The starting design was a nanobody modelled against thioredoxin from Pirellulaceae. All structures and outcomes here were computed, so statements about binding are predictions that no experiment has tested. Residues are numbered sequentially along each chain, not by an antibody scheme.

Target sequence: MVKKISESAFEREVLDADVPVLVDFYANWCAPCRKMTPMLDKLMSEAKGRYKVVKVDTETESELATQYRVTTLPTLIVFTRGRAGKPLVGVQDKLTLMMALGLV

Starting nanobody: EVQLVESGGGLVQPGGSLRLSCTASGMTIDNNPVGWYRQAPGNQRELAATIFPNGRIKYADSVKGRFTISRDKNTVYLQMNSLKPEDTAVYYCHLFYQVSDDIAHLYWGQGTQVTVSS

Folding the sequences together gives this model.
Amino acid sequence: MVKKISESAFEREVLDADVPVLVDFYANWCAPCRKMTPMLDKLMSEAKGRYKVVKVDTETESELATQYRVTTLPTLIVFTRGRAGKPLVGVQDKLTLMMALGLV
Amino acid sequence: EVQLVESGGGLVQPGGSLRLSCTASGMTIDNNPVGWYRQAPGNQRELAATIFPNGRIKYADSVKGRFTISRDKNTVYLQMNSLKPEDTAVYYCHLFYQVSDDIAHLYWGQGTQVTVSS
């Protein structure tokens, strides 16, 4: 399962990571967000250390959501060497996420 | 434009009661989860109560039995009874709006302060 991270862990888990990190900004009642779950779990299982997949609950980690201006869900952002890439807003297909991660 | 406006906060003694109101404009709220989150200084925002479209209600354990959420038209209410100092927080109205199968929006009010002290 994709790991849920808090604001206190975000620097260590995302900004300081040695590989790209796909961050899924979500909320629990968000049906579009739940559509992403099977694909994100699969991407995580295929990572083999090349990237990480994590998720952030926008209703509890409100300061992170504000910082990255997340008001539409799901929003996915790939962080590379601590820098946020282009926000991917809404349900995404696997190819789009793989491109953002630099895999294709 | 969707706006959520909270009211009803204030200063109250322990054991007292307050009734918060949140009025939505720019949309109806009957088809989406709507409710109340709260945030004390230095803490994460946390759920207090949510009412769902199917009528189901969820309360945080810390407020269960003391708080009652209800909805009438485009206004959501939180009746807060038996208030304790640990209930002191800014209370935010929250609306989760699913726009399509692929997108949802989060809306928050500006917040209303509730202070419980002697």
């Amino acid at each position: 399962m994709v790991k849920k991270i808090s604001e206190s862990a975000f620097e260590r888990e995302v900004l300081d990571a040695d590989v790209p990190v796909l961050v899924d900004f979500y909320a629990n009642w968000c049906a579009p967000c739940r559509k992403m779950t099977p694909m994100l779990d699969k991407l995580m299982s295929e990572a083999k250390g090349r990237y990480k997949v994590v998720k952030v609950d926008t209703e509890t980690e409100s300061e992170l959501a504000t910082q990255y201006r997340v008001t539409t869900l799901p929003t996915l952002i790939v962080f590379t060497r601590g820098r946020a890439g282009k926000p991917l807003v809404g349900v995404q297909d696997k190819l789009t996420l793989m491109m953002a991660l630099g895999l294709v | 434009e969707v706006q959520l406006v909270e009211s009803g906060g204030g200063l109250v003694q322990p054991g007292g009661s307050l009734r918060l109101s949140c009025t939505a404009s720019g949309m109806t709220i009957d088809n989406n989860p709507v409710g109340w989150y709260r945030q004390a200084p230095g803490n994460q925002r946390e759920l207090a109560a949510t009412i769902f479209p199917n009528g189901r209600i969820k309360y945080a354990d810390s407020v269960k039995g003391r708080f009652t959420i209800s909805r009438d038209k485009n206004t959501v209410y939180l009746q807060m009874n038996s208030l304790k100092p640990e209930d002191t927080a800014v209370y935010y109205c929250h609306l989760f709006y699913q726009v399509s199968d692929d997108i949802a929006h989060l809306y928050w009010g500006q917040g209303t302060q509730v202070t419980v002290s002697s």

The nanobody's CDR3 loop lay along the target, with D102, A104 and L106 forming backbone hydrogen bonds to target V91, L73 and T71, respectively. Binder P33, F52 and F96 gathered around target W29, while the framework reached a polar patch that included target E59, S62 and E63.

The first round changed F to Y at position 52, in CDR2, and was predicted to improve binding greatly. Tyrosine kept the ring contact with target W29 and added a hydrogen bond to target E59. Its hydroxyl probably suited this boundary between an aromatic and an acidic residue, although framework contacts also shifted, with binder Y37 now bonding to the backbone of target E59. This design became the current lead.

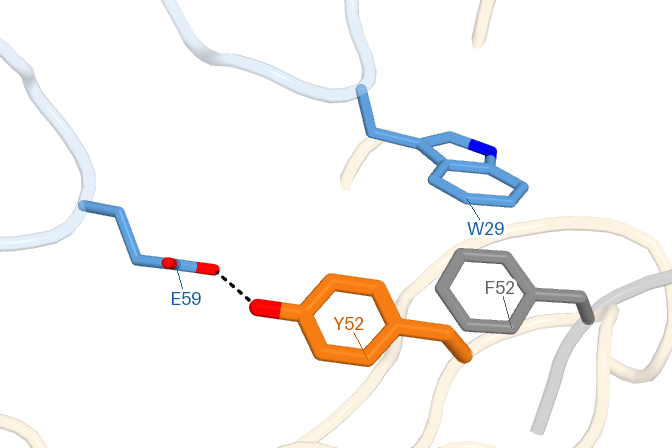
F to Y at position 52 beside target W29 and E59, with the old side chain gray, the new one orange and target residues blue. Throughout, dashed lines are the polar contacts of just the one model drawn; the text follows the consensus of the predictions, so the two can differ.

Round 2 combined P to V at position 33, in CDR1, with F to A at position 96, in CDR3. The pair was predicted to improve binding and was carried forward. Valine touched target W29 as proline had, while alanine kept W29 but gave up the phenylalanine's contacts with target A27, C30 and L73. Binder A104 and L106 now also reached W29. Removing the bulky ring may have let CDR3 settle around the tryptophan, but neither swap was tested alone.

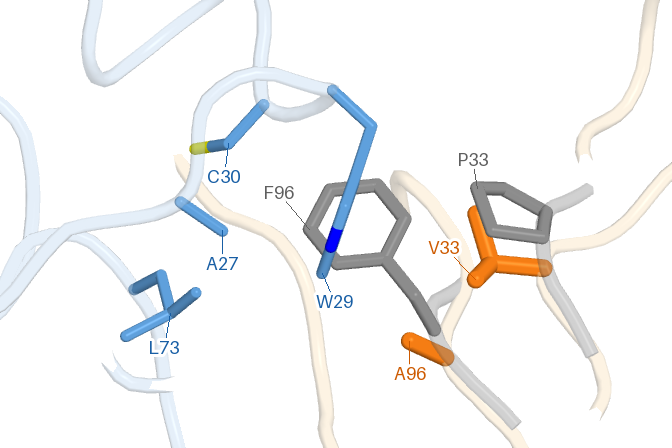
P to V at position 33 and F to A at position 96, with target A27, W29, C30 and L73.

Changing K to R at position 58, in CDR2, left predicted binding essentially unchanged in round 3. The lysine had no steady target contact in the current lead, and arginine only grazed target E59. Lysine was retained.

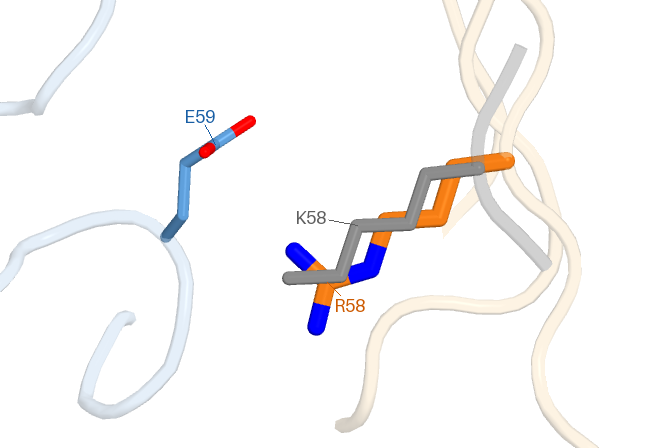
K to R at position 58, near target E59.

In round 4, H to Q at position 105 and L to D at position 106 were predicted to impair binding severely. Glutamine lost the histidine's packing against target T72. Leucine had rested against target W29, T71 and L73, whereas aspartate kept only W29 and lost the backbone bond to T71. A charge probably fitted this largely nonpolar site poorly, though either swap could have contributed.

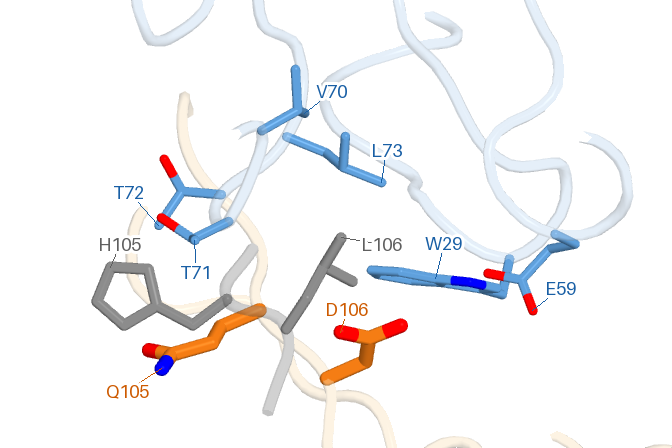
H to Q at position 105 and L to D at position 106, with target W29, E59 and V70 through L73.

A large predicted loss of binding followed in round 5, which paired D to M at position 101 with A to D at position 104. In the current lead, the backbone of D101 bonded to target K35, and A104 lay against target W29 while pairing with the L73 backbone. The variant could not be placed reliably on the target, so its contacts offered no explanation.

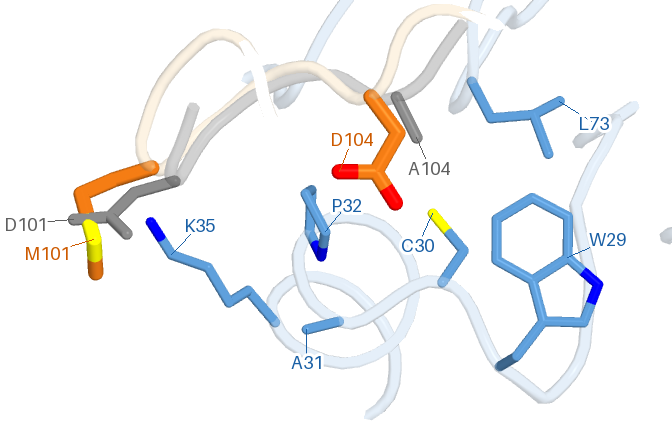
D to M at position 101 and A to D at position 104, with target W29 through P32, K35 and L73.

Round 6 swapped D to S at position 30, in CDR1, and was predicted to impair binding sharply. Neither side chain held a steady contact with the target, leaving the result unexplained. An indirect effect on loop shape was possible.

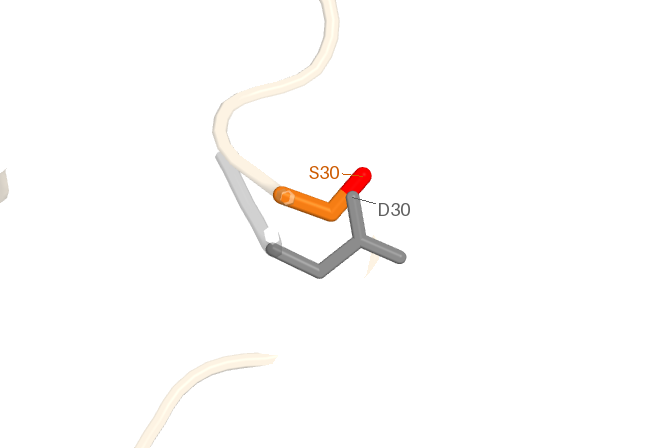
D to S at position 30, with no target residue near enough to draw.

Together, A to P at position 104 and L to F at position 106 were predicted to impair binding substantially in round 7. Both kept their backbone bonds and old neighbors, and proline added target C30 while phenylalanine added target T58. Elsewhere in the loop, however, binder Q98 left target P32, and binder D101 and D102 both lost target K35. Extra local packing may have come at the expense of the whole loop's fit.

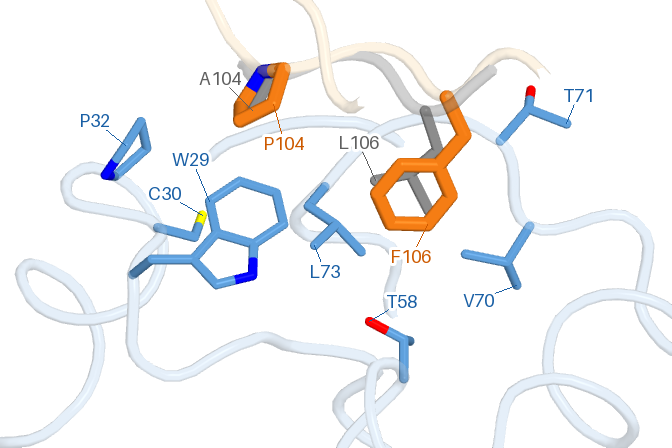
A to P at position 104 and L to F at position 106, with target residues including W29, C30, T58, T71 and L73.

Round 8 introduced T to L at position 50, in CDR2, and L to R at position 106, and predicted binding fell steeply. Position 50 lost only a faint contact with target E59. Arginine formed a salt bridge with E59 and hydrogen bonds to target T58 and the V70 backbone, but gave up leucine's packing on target T71 and L73. Binder V33 also left target W29, and binder Q39 lost its bond to target E63. The new polar contacts apparently did not make up for these losses.

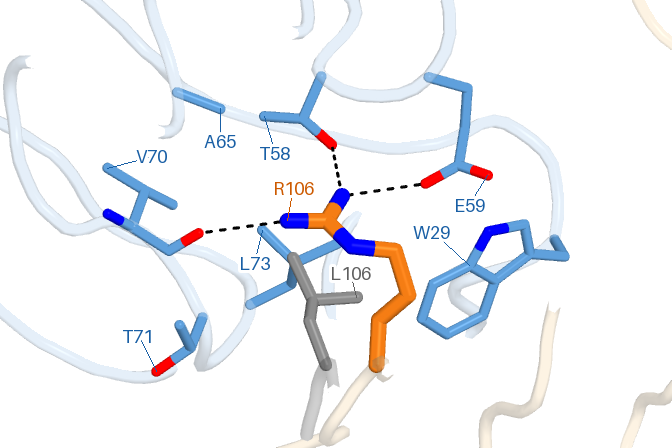
L to R at position 106, with target residues including W29, T58, E59, V70, T71 and L73.

The swaps of round 9, V to F at position 33 and A to P at position 104, were predicted to impair binding heavily. Both original residues had touched target W29, and the variant had no dependable placement. Proline at 104 had been compatible with a defined complex in round 7, which cast suspicion on the phenylalanine.

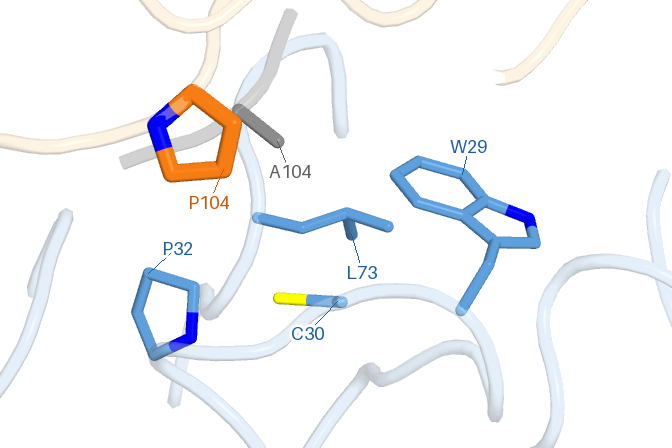
A to P at position 104, with target W29, C30, P32 and L73.

Round 10 made the swap of V to F at position 33 alone, and it too was predicted to impair binding greatly. Again the binding position was uncertain, so this swap was sufficient to unsettle the modelled complex. Since proline and valine had both fitted beside target W29, the ring was probably too large.

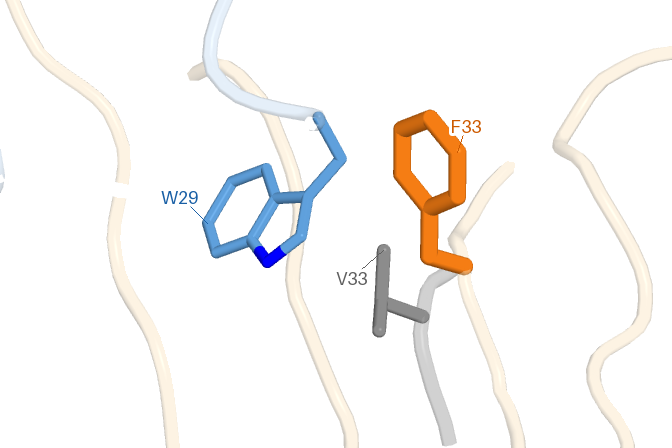
V to F at position 33, beside target W29.

For D to P at position 102, in round 11, the prediction was much weaker binding. Proline still touched target V91 but lost the backbone bond to it and the salt bridge with target K35. Binder D101 took over the salt bridge, losing its own backbone bond to K35. Proline has neither a charge nor a backbone NH to donate, which plausibly accounted for the loss.

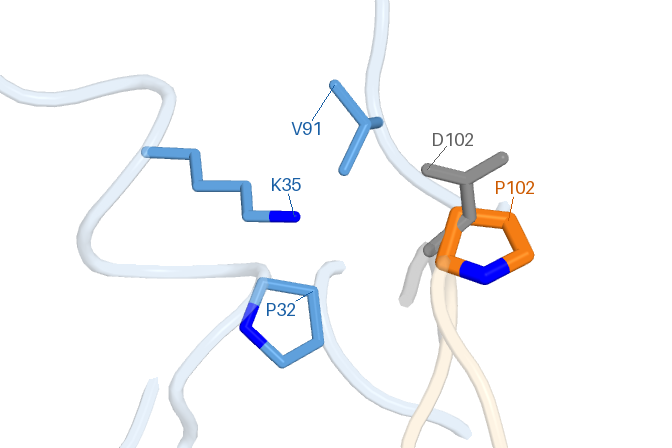
D to P at position 102, with target P32, K35 and V91.

Round 12 joined Y to R at position 52 with L to A at position 106 and was predicted to impair binding badly. Despite its favorable charge, arginine made no steady contact with target E59, and it lost target W29 as well. Alanine kept W29 and the backbone bond to target T71, but no longer packed against T71 or L73. Both sites lost contact, so the cost could not be assigned to either.

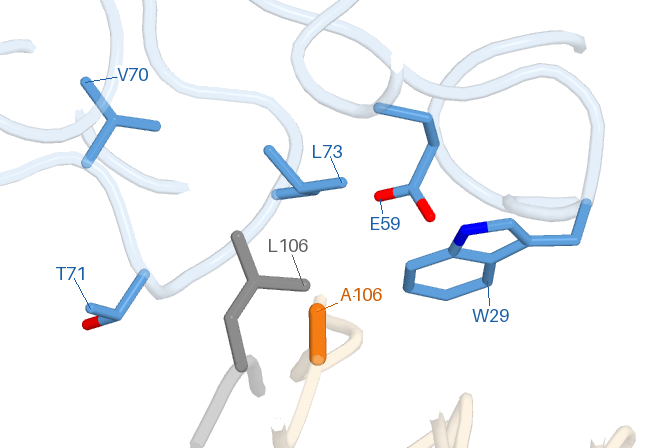
L to A at position 106, with target W29, E59, V70, T71 and L73.

Predicted binding also dropped far below the current lead in round 13, with Y to F at position 52 and Q to R at position 98. The swaps removed the hydroxyl that bonded to target E59 and replaced the glutamine lying against target P32. No trustworthy arrangement emerged. Reversing the gain of round 1 probably contributed, but the role of the arginine remained unknown.

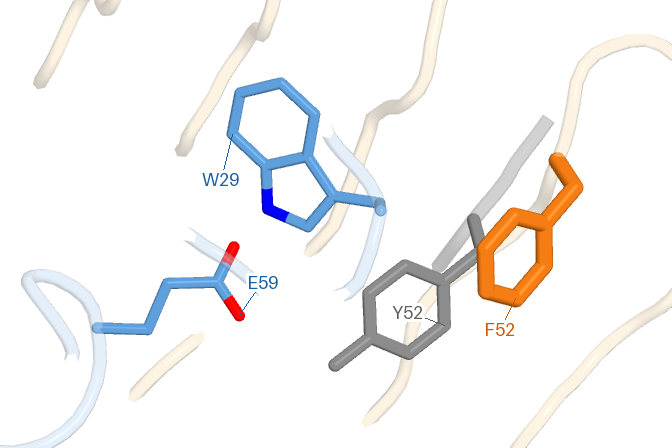
Y to F at position 52, with target W29 and E59.

In round 14, A to E at position 104 was predicted to impair binding severely. The nanobody adopted a different pose, in which glutamate touched target W29 but the backbone bond to target L73 was gone. Taken with the aspartate of round 5, this suggested that the nonpolar site did not accommodate an acid.

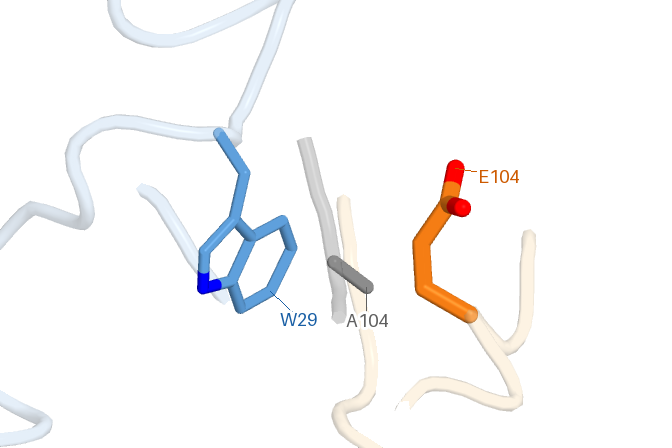
A to E at position 104 near target W29, with the old binder laid onto the new pose.

Round 15 brought A to V at position 104 and H to R at position 105, which were predicted to improve binding and gave a new current lead. Valine preserved the backbone bond to target L73 and extended the packing from target W29 to C30 and P32. Arginine only brushed target T71 and T72, whereas histidine had packed against T72. Binder K58 also regained a salt bridge with target E59. Better filling of the nonpolar site by valine was a plausible cause, though the swaps were not separated.

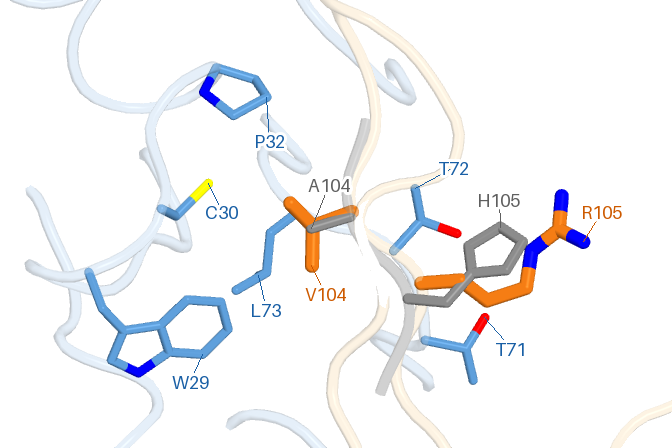
A to V at position 104 and H to R at position 105, with target W29, C30, P32 and T71 through L73.

Swapping I to L at position 103 in round 16 made no appreciable difference to predicted binding. Leucine kept the contact with target T72 and added target V89, without evident benefit, so isoleucine stayed.

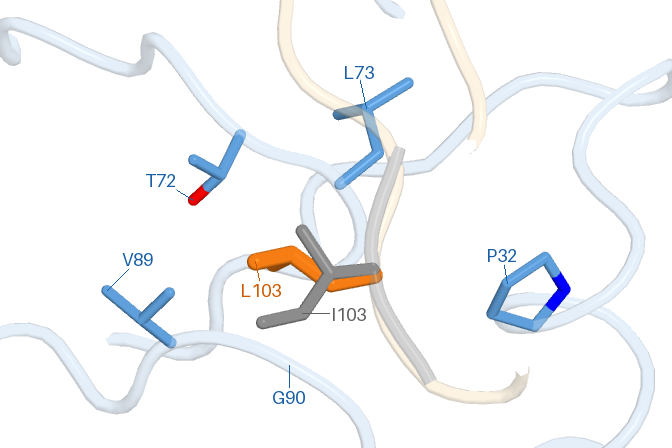
I to L at position 103, with target P32, T72, L73, V89 and G90.

The best design overall was that of round 15, carrying V33, Y52, A96, V104 and R105. Its interface was modelled with confidence, and it was predicted to bind far better than the starting design.

Final nanobody: EVQLVESGGGLVQPGGSLRLSCTASGMTIDNNVVGWYRQAPGNQRELAATIYPNGRIKYADSVKGRFTISRDKNTVYLQMNSLKPEDTAVYYCHLAYQVSDDIVRLYWGQGTQVTVSS

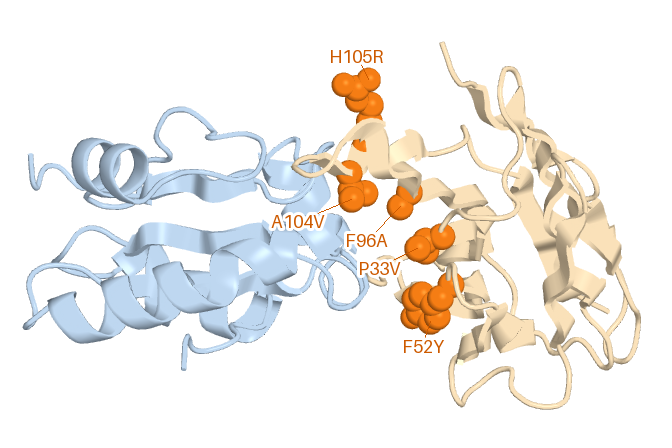
The whole final complex, with the target pale blue, the binder pale orange and side chains that differ from the start as orange spheres.

On this target, the predictions favored compact side chains around W29, namely valine at binder positions 33 and 104 and alanine at 96, with tyrosine at 52 spanning target W29 and E59. They favored a CDR3 whose backbone at 102, 104 and 106 paired with target V91, L73 and T71, supported by aspartate at 102 for target K35 and leucine at 106 for nonpolar packing. Binder framework residues Y37, Q39 and R45 supplied polar contacts along target E59 to T66, while conservative swaps at binder positions 58 and 103 mattered little.

The predictions disfavored phenylalanine at binder position 33, proline at 102, an acid at 104 and, for unclear reasons, serine in place of D30. Every replacement of binder L106 also fared poorly, though always alongside another swap. Added contacts were not favored when they came with losses elsewhere in the interface.